A binder for this site on Aste57867_15408, a protein from Aphanomyces, faced a problem of mixed chemistry. It had to cover a patch of aromatic and sulfur-containing side chains while also accommodating the prolines and the charges of both signs around it. Covering nonpolar surface generally pays, whereas taking a charge out of water is costly unless it finds a partner.

The target sequence was: MIAHRIVRSTRLHLAGVQARATPGPSPVFEALWTRMSPHVMGKPCFGVCSDFKDGSFTYLVAIEVEEGSVLPEADWVTMAIPEHDFAVFDHKGDFTTIGETWEAIMQAKDLARDFSIPSIEKYEAGLTCDGGLAIWVATKTVQ

The starting design, a 73-residue minibinder, was: MTKEELIERLIEEVRKLVSEETVERFRKIFERMSAKKLDRYLRIVENLIETYGDPKEIAEFLAFLIAYSGLSR

Here is the predicted structure of the unmutated complex.
Amino acid sequence: MIAHRIVRSTRLHLAGVQARATPGPSPVFEALWTRMSPHVMGKPCFGVCSDFKDGSFTYLVAIEVEEGSVLPEADWVTMAIPEHDFAVFDHKGDFTTIGETWEAIMQAKDLARDFSIPSIEKYEAGLTCDGGLAIWVATKTVQ
Amino acid sequence: MTKEELIERLIEEVRKLVSEETVERFRKIFERMSAKKLDRYLRIVENLIETYGDPKEIAEFLAFLIAYSGLSR
């Protein structure tokens, strides 16, 4: 079992850019992170996966914003993550190996995931290997 | 299990979850993987079925697998 901790997260209000990731090697991740780079340098940012359908999903690259704030660009979207309990898995290594941590999470047998809440990749100091990277997956009440 | 048997087992689960067009995308991706990696992925799928029983969790894993790995090269 990969090591993790349970954290109660308060509501997050996120804003950024998103695209559909389709099956196969996808340029979407690099394109989104490149576009967001002016906004994510040296501060917490998020990769959020949602709307899984037919082997595809939506990937959002976002920062936390105040509700109702003016967004930098017209095609930014917002997403609210409700207050919830999360299992938090620290990633060892750089961004290019994050898939290994996801695979380990999917192998966990005693993790009661709540799939109604999007999973979150949290980058504590932006997209740098030294800034800390963790995967947050929502958990259900055990009972 | 041979590589071909591993692919067929994975495709059996994928077919339950996605369109036939998407099944063929997954098949091409699996054909580019090593047998060792396919075996690991089949074990993950089996664990998801055992733990959650819900095809949605399997679909989530397969979508992440494809999008993140670049490993299919």

All structures and binding effects described here were computed with a model, and none was measured. Each variant was compared with its parent, the best design up to that point.

The first variant had tyrosine in place of Ala67, a residue of the binder's fourth helix that packed against target Phe29 and Phe57. With this change, predicted binding stayed put. The tyrosine kept both contacts and reached target Ala21, while binder Ile66 lost target Gly24. There seemed to be room for a ring but little reward, and alanine stayed.

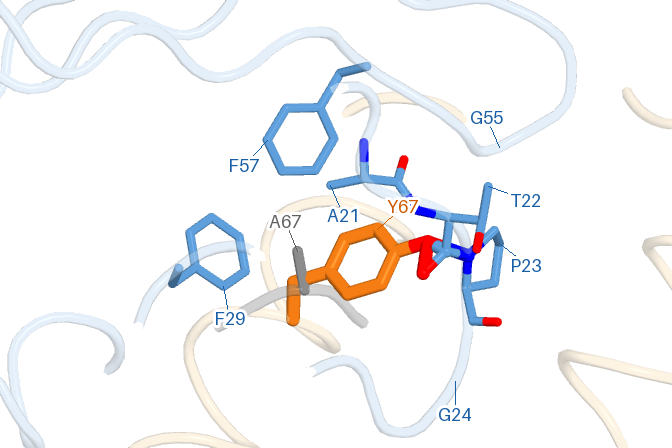
Tyrosine (orange) in place of Ala67 (gray), with target residues in blue, including Ala21, Phe29 and Phe57. Throughout, dashed lines are the polar contacts of just the one model drawn; the text follows the consensus of the predictions, so the two can differ.

Next came lysine in place of Val18, a binder loop residue that rested against target Asp54. Put simply, the binder was predicted to stick far less tightly. No reliable bound arrangement emerged, so the cause remained uncertain. A nearby opposite charge was evidently no guarantee of a gain.

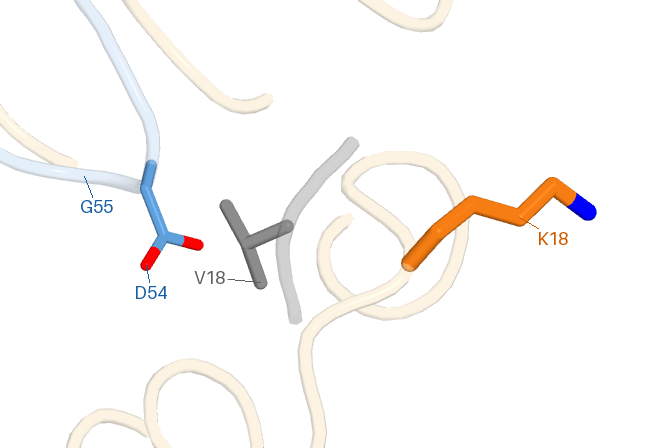
Lysine in place of Val18, overlaid on the parent's pose beside target Asp54 and Gly55.

In the binder's third helix, proline was tried in place of Glu50, which formed a salt bridge with target Lys109. Applied to the parent, this disfavored predicted binding. Proline made no lasting contact, and binder Asn47 lost its hydrogen bond to the backbone of target Met106. Besides removing the charge, proline, which lacks a backbone NH, may have disturbed the helix.

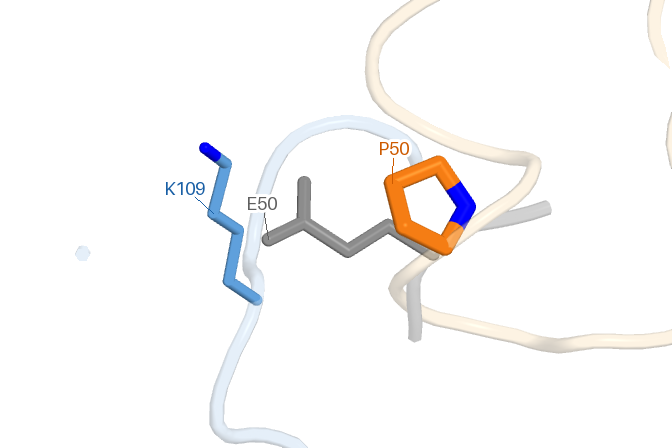
Proline in place of Glu50, near target Lys109.

Another variant had glycine in place of Phe64, whose ring lay in the fourth helix against target Cys49, Phe52, Phe57, Trp102 and Met106. The computed verdict was that binding went down. Glycine only grazed the two phenylalanines, probably leaving a hydrophobic hollow unfilled.

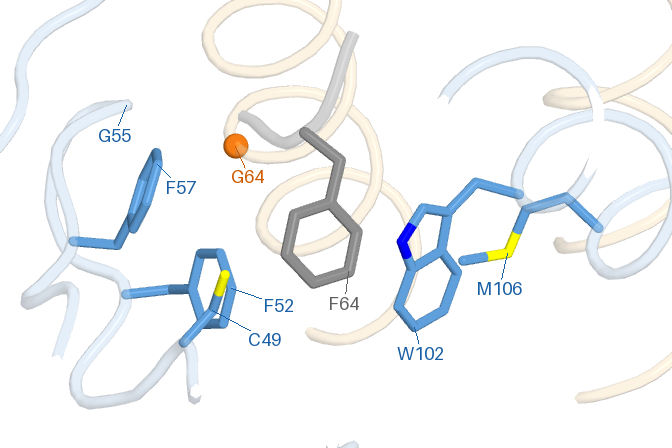
Glycine in place of Phe64, among target Cys49, Phe52, Phe57, Trp102 and Met106.

In the binder's second helix, lysine was put in place of Arg25, which leaned on target Pro23. Predicted binding held level. The lysine found no regular partner, suggesting that the arginine's contact had been worth little. The parent was retained.

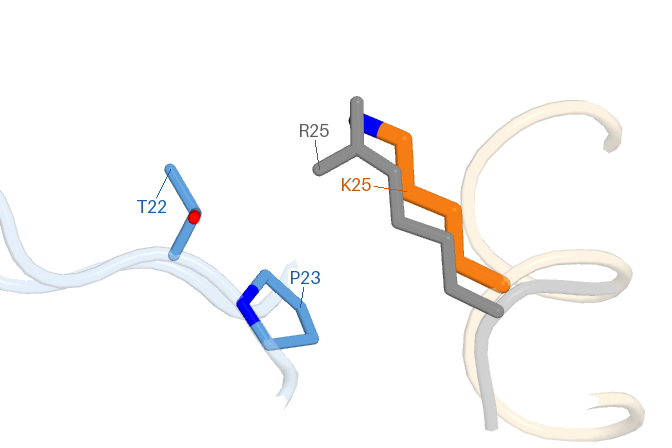
Lysine in place of Arg25, near target Thr22 and Pro23.

Asparagine was then tried in place of Ala67, the binder residue against target Phe29 and Phe57. The variant was expected to stick about as tightly as before. Asparagine kept both contacts and hydrogen-bonded to the backbone of target Thr22. That bond may only have repaid the cost of taking an amide out of water, and alanine again stayed.

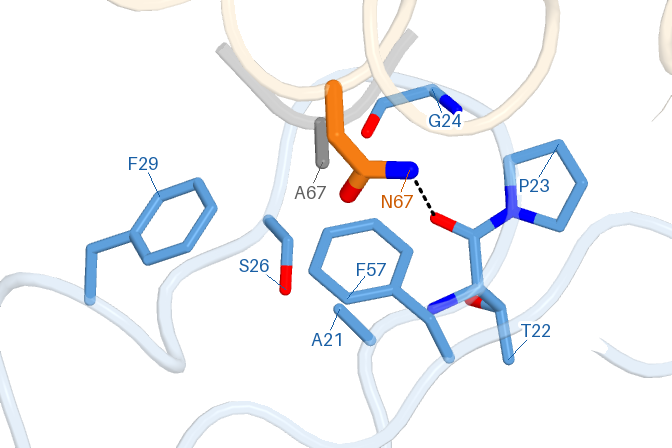
Asparagine in place of Ala67, with target Thr22, Phe29 and Phe57.

The next change was arginine in place of the binder's Thr22, a second-helix residue that packed on target Asp54 and hydrogen-bonded to both its side chain and its backbone. This disfavored binding in the model. Arginine kept the backbone bond, formed a salt bridge with Asp54 and touched target Pro23, but no longer packed on the aspartate. A long, flexible side chain apparently could not replace threonine's compact fit.

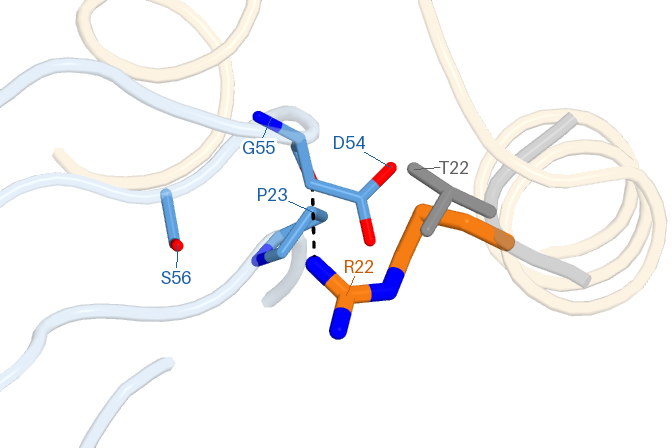
Arginine in place of binder Thr22, with target Pro23 and Asp54.

Aspartate was tried in place of Phe64, the binder ring seated in the target's hydrophobic patch. The prediction was that binding fell. Aspartate formed a salt bridge with target Arg113, but of the ring's partners it kept only Phe52. As with glycine, the lost nonpolar packing was the likely cost.

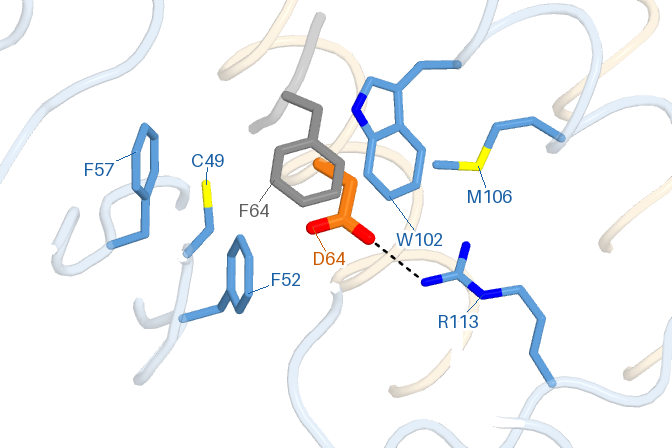
Aspartate in place of Phe64, with target Phe52, Trp102, Met106 and Arg113.

One helical turn away, aspartate was put in place of Phe61, which touched only target Met106. With this change, predicted binding rose sharply. The aspartate still met Met106, added target Phe115 and formed a salt bridge with target Arg113. Position 61 seemed to lie at the rim of the patch, where a carboxylate could pair with the arginine without giving up much packing. This variant became the parent.

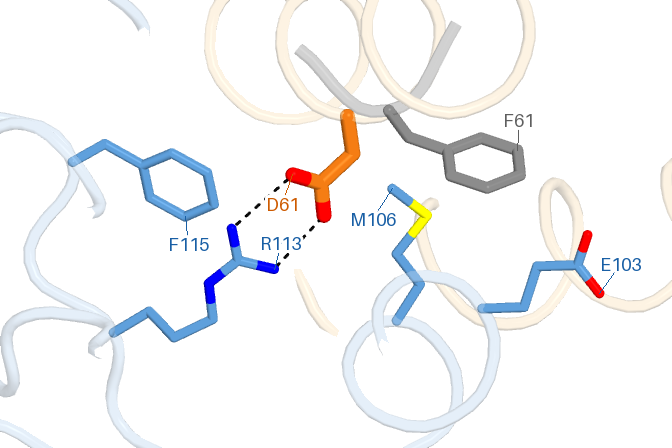
Aspartate in place of Phe61, with target Met106, Arg113 and Phe115.

Two second-helix changes followed together: histidine in place of binder Thr22, the partner of target Asp54, and tyrosine in place of Phe26, which packed on target Pro23. The pair was predicted to loosen the binder's hold. Histidine kept its packing and side-chain bond with Asp54 but lost the backbone bond, while tyrosine still met Pro23. That missing bond may have mattered, although the two changes could not be separated.

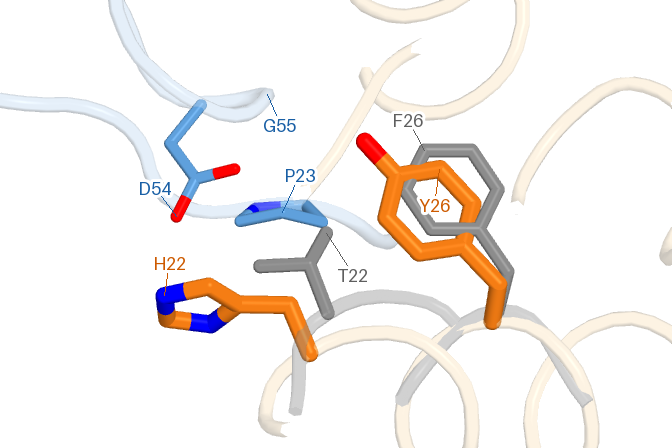
Histidine in place of binder Thr22 and tyrosine in place of Phe26, with target Pro23, Asp54 and Gly55.

In the third helix, isoleucine was tried in place of Arg40, which formed a salt bridge with target Glu103. Applied to the parent, this favored predicted binding. Isoleucine packed against Glu103, and binder Lys37 took over the salt bridge. Binder Asn47 and Tyr52 gained hydrogen bonds to the backbones of target Ala108 and Arg113, respectively, although some packing on target Met106 and Phe115 was lost. The helix may have settled more favorably while keeping a charge pair. Ile40 was carried forward with Asp61.

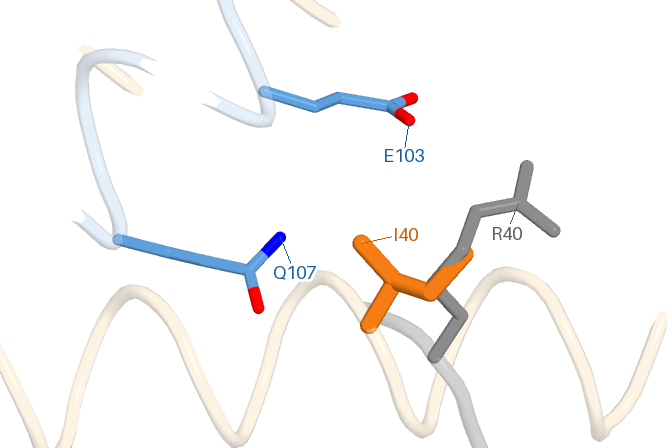
Isoleucine in place of Arg40, with target Glu103 and Gln107.

The next variant combined glutamate in place of Lys36, a third-helix residue with no consistent target contact, and isoleucine in place of Phe64, which in this parent packed on target Cys49 and Phe57. By computation, binding was up. Glu36 also stayed clear of the target, while Ile64 met target Cys49, Phe52, Trp102 and Met106, and binder Asp61 regained target Phe115. A branched aliphatic group plausibly suited the hollow, but neither change was tested alone. Both entered the new parent.

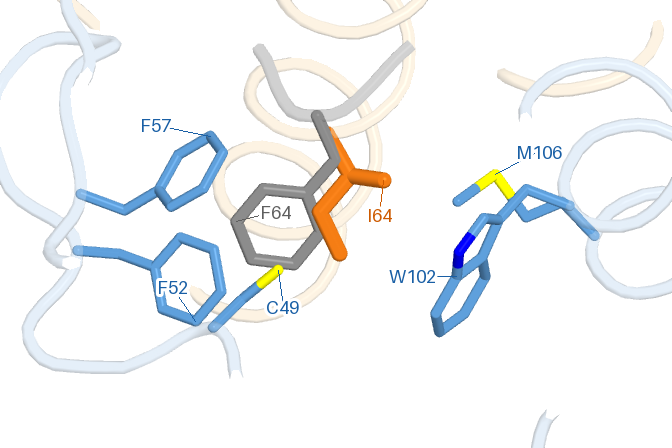
Isoleucine in place of Phe64, with target Cys49, Phe52, Phe57, Trp102 and Met106.

Methionine was then put in place of Arg25, which by now hydrogen-bonded to target Thr22 and the backbone of target Pro23. Predicted binding stayed where it was. Methionine traded those bonds for packing on Pro23. As with lysine, the position seemed undemanding, and arginine remained.

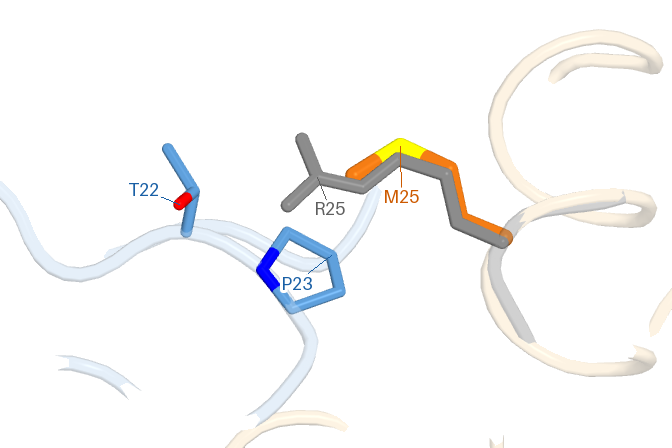
Methionine in place of Arg25, with target Thr22 and Pro23.

Another pair put methionine in place of Ile44 and tyrosine in place of Leu71. Ile44, in the third helix, packed on target Glu103, Met106 and Gln107, and Leu71, in the fourth, on target Phe29, Phe95 and Thr96. Together, the changes were predicted to make the binder stick much less tightly. Met44 lost target Met106, Tyr71 lost target Phe29, and binder Tyr41 came off target Glu103. Both new side chains may have fitted less snugly, but the loss could not be assigned to either.

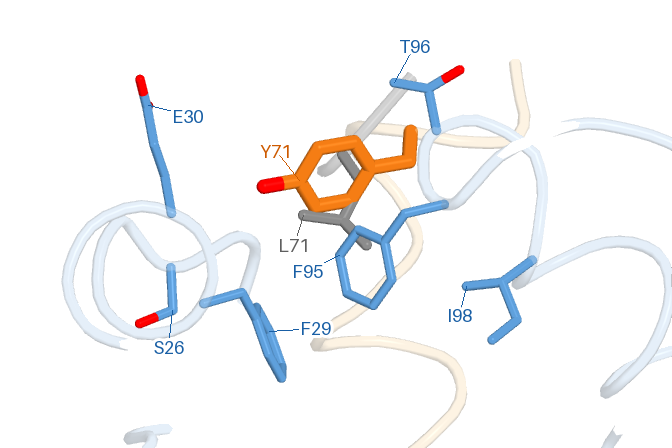
Tyrosine in place of Leu71, with target Phe29, Phe95 and Thr96.

At the binder's C-terminus, tyrosine was tried in place of Arg73, which had no settled target contact. The change was neutral for predicted binding. Tyrosine found no partner either, presumably because this end lay outside the interface, and the parent stood.

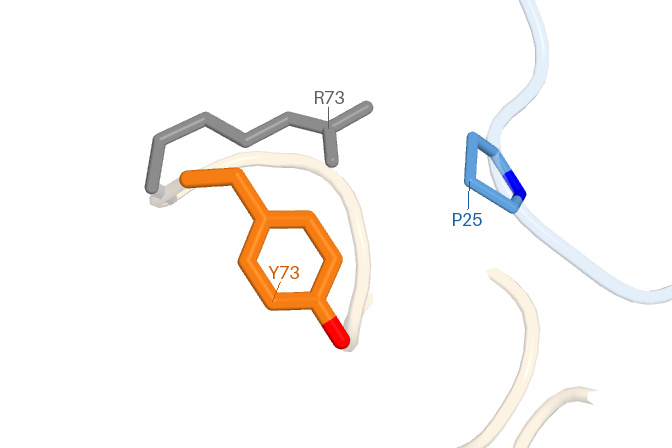
Tyrosine in place of Arg73, with target Pro25.

Tryptophan was tried in place of binder Thr22, which still held both hydrogen bonds to target Asp54. The modelled result was that binding went down. Tryptophan packed on target Pro23 and Asp54 but made neither bond, and a new backbone bond between binder Ser72 and target Thr96 did not make up the difference. Like arginine and histidine, it probably could not reproduce the geometry of threonine's hydroxyl.

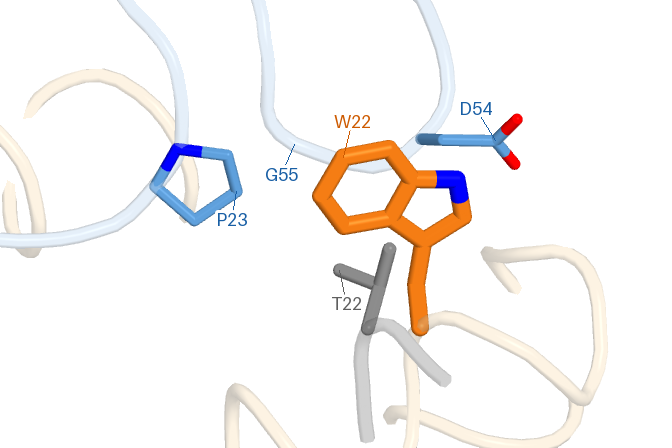
Tryptophan in place of binder Thr22, with target Pro23, Asp54 and Gly55.

The best design overall therefore carried Glu36, Ile40, Asp61 and Ile64. It was predicted, with a confidently modelled interface, to bind far better than the starting design.

Its sequence was: MTKEELIERLIEEVRKLVSEETVERFRKIFERMSAEKLDIYLRIVENLIETYGDPKEIAEDLAILIAYSGLSR

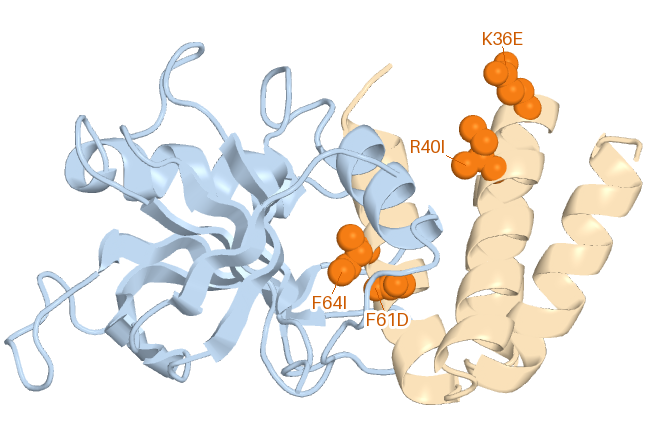
The final complex, with the target in pale blue, the binder in pale orange and the side chains that differed from the start as orange spheres.

Taken together, the predictions favored a nonpolar center with well-placed polar partners around it. Binder position 64 needed a substantial hydrophobic side chain against target Cys49, Phe52, Trp102 and Met106, and glycine or aspartate there was disfavored. Binder Ile44 and Leu71 extended the packing and were best left as they were, at least as a pair. Binder Tyr68, never varied, packed on target Phe29 and Trp102 and hydrogen-bonded to target Glu121.

At the rim, the predictions favored aspartate at binder position 61 facing target Arg113, and isoleucine at 40 with Lys37 pairing with target Glu103. Beside target Asp54, they favored the binder's compact Val18 and Thr22 over every longer or bulkier replacement tried, even positively charged ones. Proline at binder position 50 was also to be avoided, while positions 25, 67 and 73 tolerated change without predicted gain.